Designing a helical minibinder against a streptococcal DNA-binding protein

The target is a DNA-binding protein from Streptococcus, or possibly one domain of it. The site is a mostly helical surface with adjoining loops, mixing nonpolar and charged side chains.

Target sequence: MTYIALIGDIIQSKQLTDRSKVQKTLAAYLDDLNKTFAPYIISKLSLTLGDEFQGLFQVDTPIFHLIDLINHHMDIPIRFGVGVGSILTDINPDISIGADGPAYWHAREAIRYIHQKNDYGNTTLALRTGHHNQDDVLNSLLAAGDAIKANWRASQWEIFDTLLDLGIYEEYFDQQRLGKQLSLSSSALSKRLKSSHVKIYLRTRQSALNCLKQIKEETDD

Starting binder, 90 residues: VSRSSRFERRRQRLKEEFREQMDQAEESFVRQLKRAFKRLERGGGGGSEDGDKEFAEELVEILIDFLERTEQAQENYEKEEEKVEKEEKQ

This is the structural model for those sequences.
């Protein structure tokens, strides 16, 4: 059985002025996500050491959407490691602590990859499947998307944040609806969509997700 | 060779051809992206507004090329697989 493990850790957590408030905000939001993503959850998202959290998911989970929702909600930078693989221990659906196996080992490797700055410090998200060539392609897709996102100005962030608020996480969407929400003319919206490359960002995430589904199909045969 | 075995071999050849097209696109993408990030690092980490915009546009071009090549490979595979399925039902 193939799963997705997610590990997140707060960047420079020892330098936070109010760590307790940040931990409480994160814990409360993880509880909300456990409800919203309940159909995909194998073991609930939970804090593991106050500065770190983890969860276990079905392989068809919209995991990059979940990650962007966390980033949207939290006011601090977080590193995310995504691992694909099996679990060797018993699975507790109520808490992910105590679970172990390739899925979590790969998620830890992805975190180490970010720490080593293999993408020249441009990424806070990495993935490991255990297939080295696939990992290179997937992490290149994620890094390119993160680099696009890193260049966004406030008005371009407003587009992406509004898409997340509307529950939109796909390249093709109702632009009239988005424009009304932002109080933008169709021409102003089109210029911001083009200059931000938000549609290309969303395509990188969908392409990475499609690659993960391909790995599952090959494994399940 | 049985009829069923011939269709199985055709499907296998289609999968191999698809994988080869994907490998070529993937290798080109990773190489171009790594070169782009190296140029950014040598240029001082993208500290200027003009340099950041040029880097972002370069990344988009690399991404579009990759996505178009992989979409074409997928479309070719689906089209040929559909032909095999139709012929097998005859």
């Amino acid at each position: 059985m193939t799963y997705i493990a997610l590990i997140g850790d707060i960047i420079q957590s020892k330098q936070l002025t109010d760590r307790s408030k940040v931990q409480k905000t994160l814990a409360a939001y993880l509880d909300d996500l456990n409800k919203t993503f309940a159909p995909y959850i194998i073991s609930k998202l939970s804090l593991t050491l106050g500065d770190e959290f983890q969860g276990l998911f079905q392989v068809d989970t919209p995991i990059f959407h979940l990650i962007d929702l966390i980033n949207h909600h939290m006011d601090i930078p977080i590193r995310f490691g995504v691992g694909v693989g099996s679990i060797l221990t018993d699975i507790n659906p109520d808490i992910s602590i105590g679970a172990d196996g390739p899925a979590y080992w790969h998620a830890r490797e992805a975190i180490r990859y970010i720490h080593q700055k293999n993408d020249y410090g441009n990424t806070t998200l990495a993935l490991r499947t255990g297939h080295h060539n696939q990992d290179d392609v997937l992490n290149s897709l994620l890094a390119a998307g993160d680099a696009i996102k890193a260049n966004w100005r406030a008005s371009q962030w407003e587009i992406f944040d509004t898409l997340l608020d509307l529950g939109i996480y796909e390249e093709y969407f109702d632009q009239q609806r988005l424009g009304k929400q932002l109080s933008l003319s169709s021409s102003a919206l089109s210029k911001r969509l083009k200059s931000s490359h938000v549609k290309i960002y969303l395509r990188t995430r969908q392409s990475a997700l499609n690659c993960l589904k391909q790995i599952k199909e090959e494994t399940d045969d | 060779v049985s009829r069923s075995s011939r269709f199985e071999r055709r499907r296998q050849r289609l999968k191999e051809e698809f994988r080869e097209q994907m490998d070529q696109a993937e290798e080109s993408f990773v190489r171009q992206l790594k070169r782009a990030f190296k140029r950014l690092e040598r240029g001082g980490g993208g500290g200027s507004e003009d340099g950041d915009k040029e880097f972002a546009e370069e990344l988009v071009e690399i991404l579009i090329d990759f996505l178009e090549r992989t979409e074409q490979a997928q479309e070719n595979y689906e089209k040929e697989e559909e032909k095999v399925e139709k012929e097998e039902k005859q």

All structures and outcomes here are computed, with binding judged by a model's assessment of the interface and never measured. Mutations are always in the binder, and residues numbered above 100 are the target's. Each candidate is made from the best design so far, the parent, and compared with it.

The first candidate combines R19S, E26K and A56R. On the binder's first helix, R19 has no steady partner and E26 rests against V137, while A56 on the second helix grazes N151. It ranks far lower. The model cannot place it reliably, so there are no new contacts to read and no single mutation to blame.

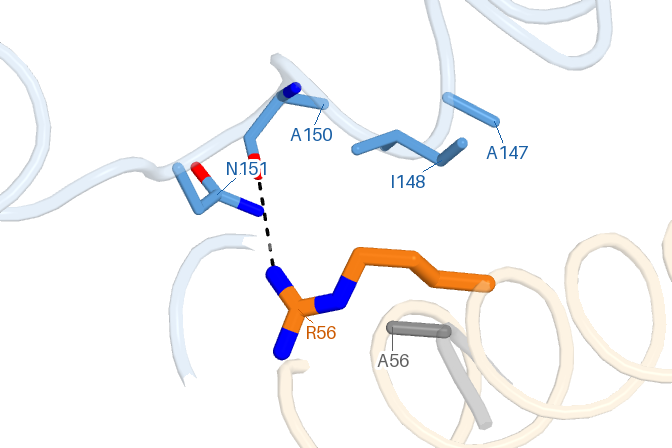
A56R beside A147, I148 and N151, with the old side chain gray, the new one orange and target residues blue. Here and below, any dashes link polar atoms that lie close in one sampled model; the text goes by what most predictions agree on, which may be fewer bonds.

Next come F37V, A56E and E57Q. F37 lies against Y120, A56 is near N151, and E57 hydrogen-bonds to H197. By the model, this candidate is less likely to bind. Its pose is uncertain, though losing the contact between two aromatic rings is a plausible cost.

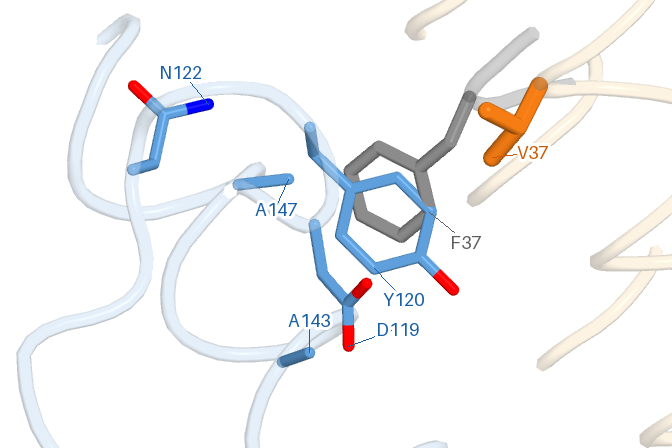
F37V with target residues Y120 and A143.

K34Y, A56Y and V60H introduce three rings. K34 brushes Y120 and D136, A56 brushes N151, and V60 sits against I148 and H197. The set is predicted to be very harmful, and no dependable pose emerges. Two bulky side chains one helical turn apart may crowd the surface around I148.

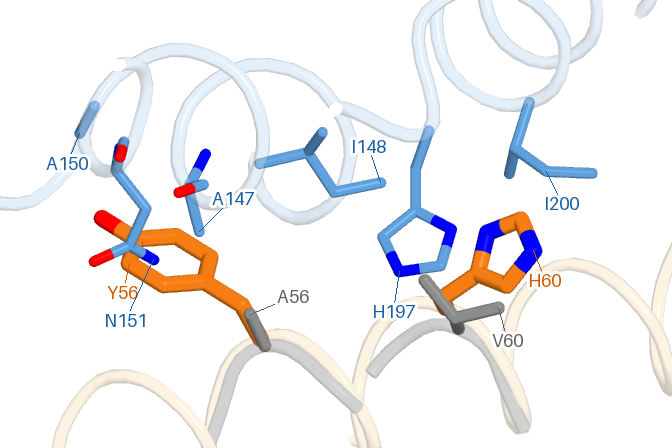
V60H and A56Y laid onto the parent's pose, near target residues I148, N151 and H197.

F29L changes a ring that covers S140 and L141, and E49K reverses a charge that pairs with R153. The candidate ranks lower and has no clear placement. A lysine facing an arginine could be repelled, and leucine may cover less surface, but the effects cannot be separated.

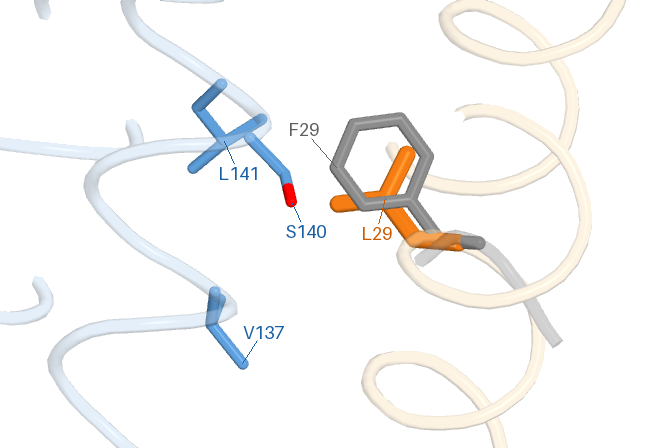
F29L with target residues V137, S140 and L141.

K34R and E41R both sit on the first helix, where K34 only skims Y120 and D136, and E41 leans on Y120. The model finds this candidate far more likely to bind, and it becomes the parent. R34 lies against D119 and Y120 and forms salt bridges with D119 and D136, while R41 hydrogen-bonds to the backbone of D119. Arginine's reach and multiple hydrogen-bond donors probably suit this acidic patch, and removing a glutamate may help too.

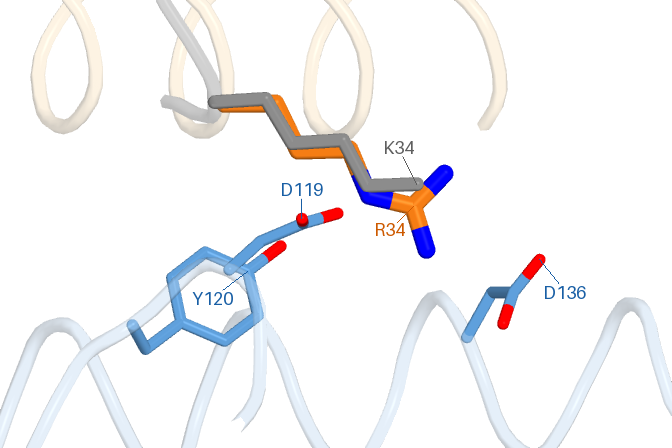
K34R with target residues D119, Y120 and D136.

E26Y and L67M alter residues that touch V137 and R203, respectively. Together they rank far lower. Yet Y26 keeps V137, reaches C211 and hydrogen-bonds to Q214, and M67 touches both R203 and T204. These added contacts do not explain the drop.

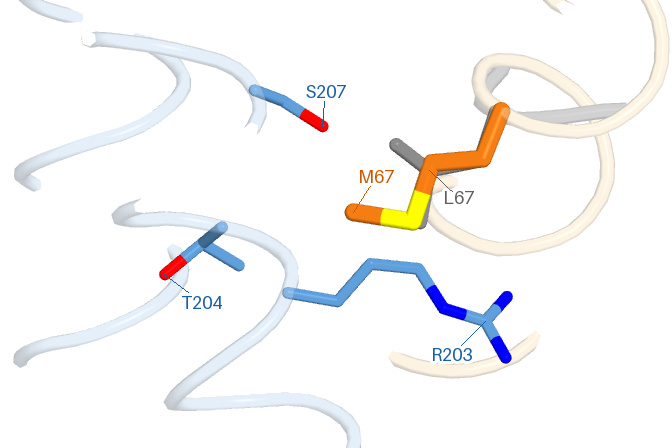
L67M with target residues R203, T204 and S207.

Another candidate carries E26Q, A56V and E85R. E26 contacts V137, A56 hardly reaches N151, and E85 has no steady partner. The combination is predicted to be helpful, and all three carry forward. Q26 stays on V137, V56 sits more fully against N151, and R85 still makes no lasting contact. Valine may fill a small gap, and shedding negative charge may suit the site's acidic side.

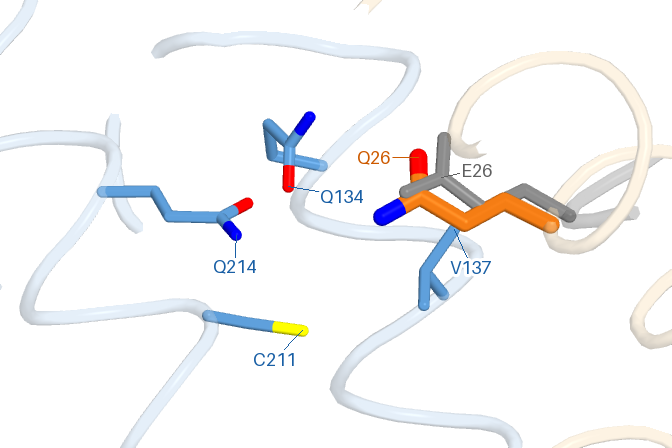
E26Q with target residues Q134, V137, C211 and Q214.

F29Y and L33S put hydroxyls where F29 meets S140 and L141, and where L33 meets Y120, S140 and A144. The ranking is about level, so the parent stays. Both new residues hydrogen-bond to S140, and the second helix gains contacts with A144, I148 and H197. These gains may just offset the lost leucine packing.

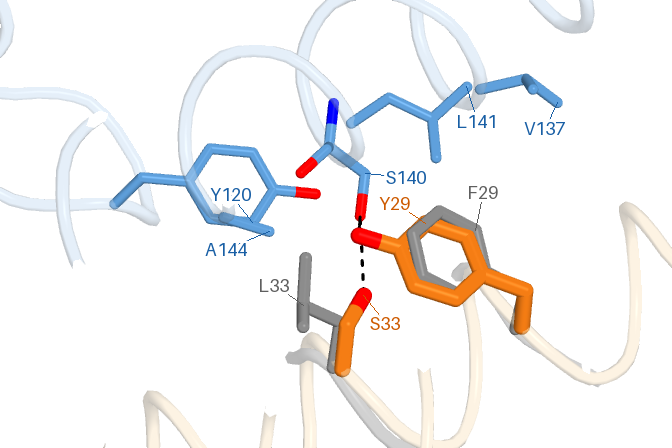
F29Y and L33S with target residues Y120, S140, L141 and A144.

Next are K15Y, L67M and E68D. K15 has no regular contact, L67 lies against R203, and E68 only grazes that arginine. This candidate ranks higher and becomes the parent. D68 forms a salt bridge with R203, M67 spreads across R203, T204 and S207, and Y15 brushes E218. The shorter acid may position its charge better, while flexible methionine may follow the target helix. Since L67M also accompanied E26Y, that earlier drop more likely reflects Y26 or the pairing.

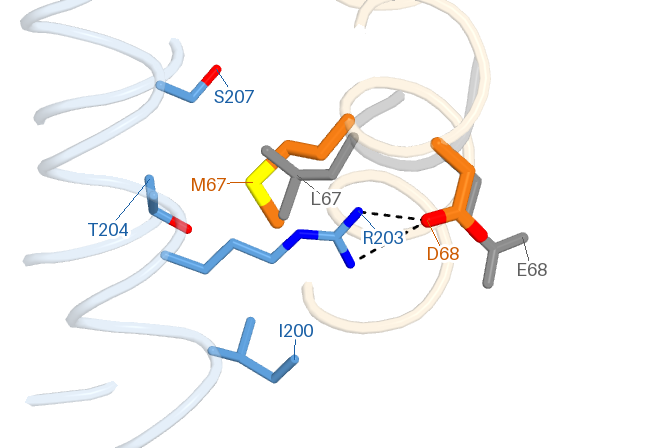
L67M and E68D with target residues R203, T204 and S207.

F37Y, L63K and E71W come together. F37 touches Y120 and A143, L63 nestles among A144, I200 and T204, and E71 forms a salt bridge with R203. Predicted binding becomes far less likely, with no trustworthy pose. Putting a charge in L63's largely nonpolar pocket is a likely cost, as is losing the salt bridge.

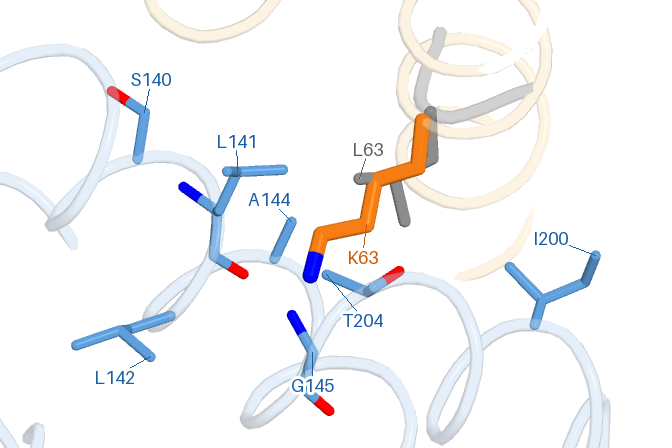
L63K laid onto the parent's pose, among target residues A144, I200 and T204.

V30N, L33I and V56A change three aliphatic residues: V30 against D136 and V137, L33 against Y120, S140 and A144, and V56 against I148 and N151. The candidate ranks far lower, and the model cannot settle on a complex. Added polarity at 30, altered branching at 33 and lost bulk at 56 could each loosen the fit.

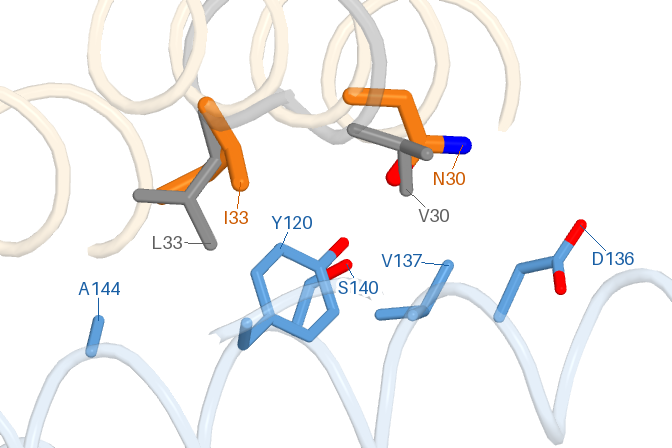
L33I and V30N laid onto the parent's pose, near target residues D136, V137, S140 and A144.

Q74Y and E81L lie farther along the second helix, where Q74 just reaches Q214 and E81 has no regular partner. The pair is predicted to be harmless but brings no clear gain, so neither is kept. Y74 only skims Q214 and L81 stays free, which may explain the indifference, although Y15 picks up a hydrogen bond to E218.

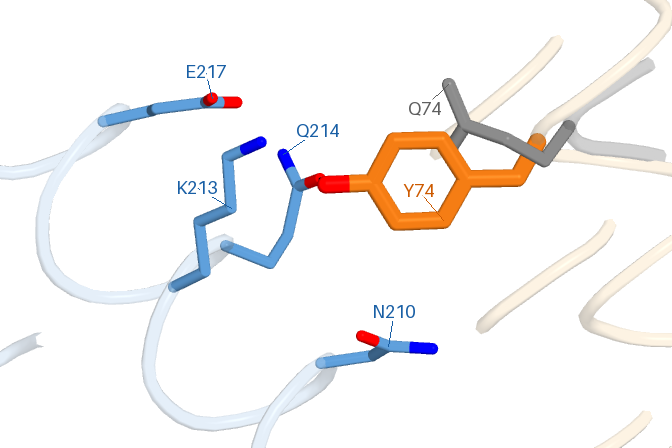
Q74Y with target residues N210, K213, Q214 and E217.

In the candidate with V30S, L33K and V56I, the replaced residues are V30 on D136 and V137, L33 on Y120, S140 and A144, and V56 on I148 and N151. The set is predicted to be very harmful, and has no reliable pose. Lysine at 33 is a reasonable suspect, since it would bring a charge into a packed part of the interface, but serine at 30 also gives up nonpolar surface.

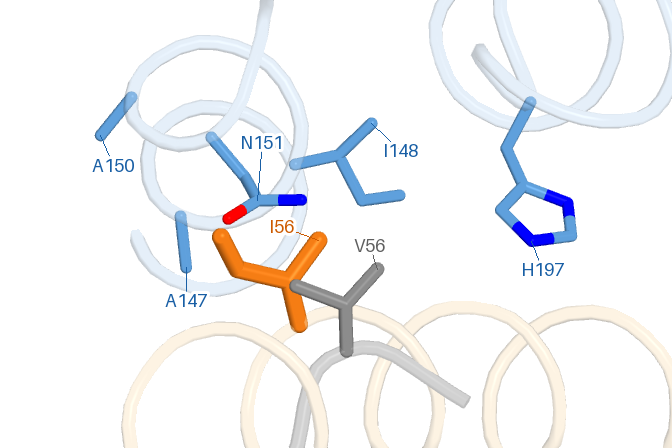
V56I laid onto the parent's pose, near target residues I148, N151 and H197.

Q26F, V56I and I64E come next. Q26 rests on V137, V56 on I148 and N151, and I64 on I200. By the model, this candidate is about as likely to bind as the parent, which stays. F26 adds C211, I56 touches only N151, and E64 still lies against I200. Elsewhere, R19 gains a hydrogen bond to Q214, while E57 and V60 lose their packing against H197 and I148, so gains and losses may cancel. The tolerance for V56I here suggests that V30S or L33K drove the previous drop.

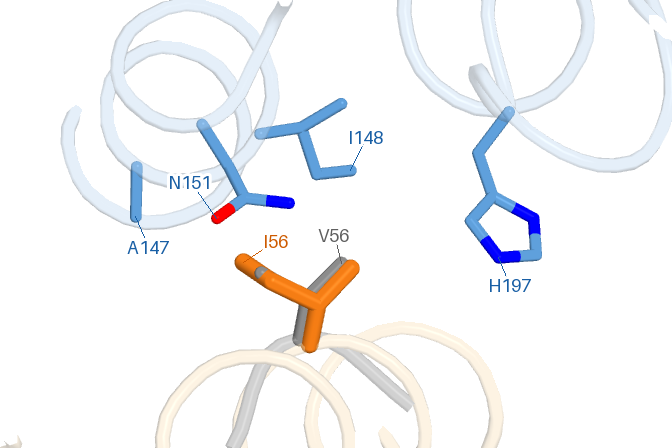
V56I with target residues A147, I148, N151 and H197.

A73L and Q74Y change neighbors on the second helix, where A73 makes no lasting contact and Q74 grazes Q214. The ranking hardly moves, and the parent is retained. Y74 now lies against Q214, L73 has no partner, and Q26 gains a hydrogen bond to Q134. Extra contact at this edge seems to matter little.

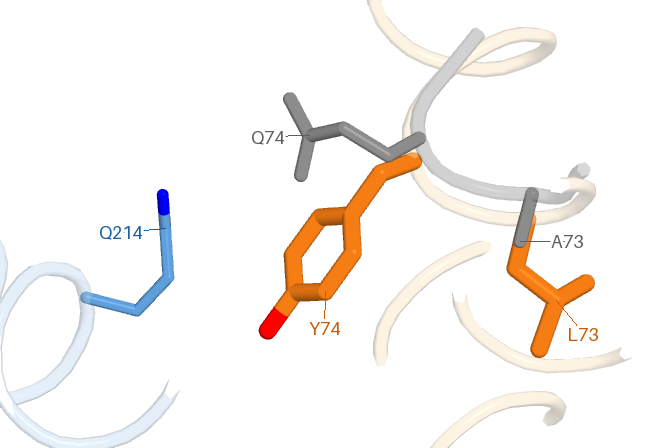
Q74Y and A73L with target residue Q214.

The best design carries K15Y, E26Q, K34R, E41R, A56V, L67M, E68D and E85R. It ranks far higher than the start, and the model is confident of its interface.

Final binder: VSRSSRFERRRQRLYEEFREQMDQAQESFVRQLRRAFKRLRRGGGGGSEDGDKEFVEELVEILIDFMDRTEQAQENYEKEEEKVRKEEKQ

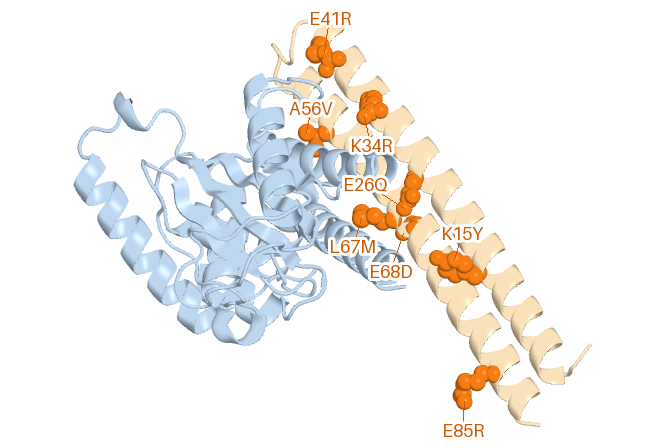
The whole final complex, with the target pale blue, the binder pale orange and the side chains that differ from the start as orange spheres.

The predictions favor two helices with a mostly nonpolar center. On the first, F29, V30, L33 and F37 cover Y120 and the target helix from D136 to A144. On the second, V56, V60, L63, F66 and M67 cover L141, A144, I148, I200 and T204. Around that center, the model prefers matched charges: arginines at 34 and 41 toward D119 and D136, a glutamate at 49 toward R153, and acids at 68 and 71 toward R203. Positions 64, 73, 74 and 81 look permissive, and tyrosine at 29 with serine at 33 is tolerated. The changes to avoid appear to be lysine at 33 or 63, polar residues at 30, rings at both 56 and 60, tyrosine at 26, and a reversed charge at 49, though each was tested only alongside other mutations.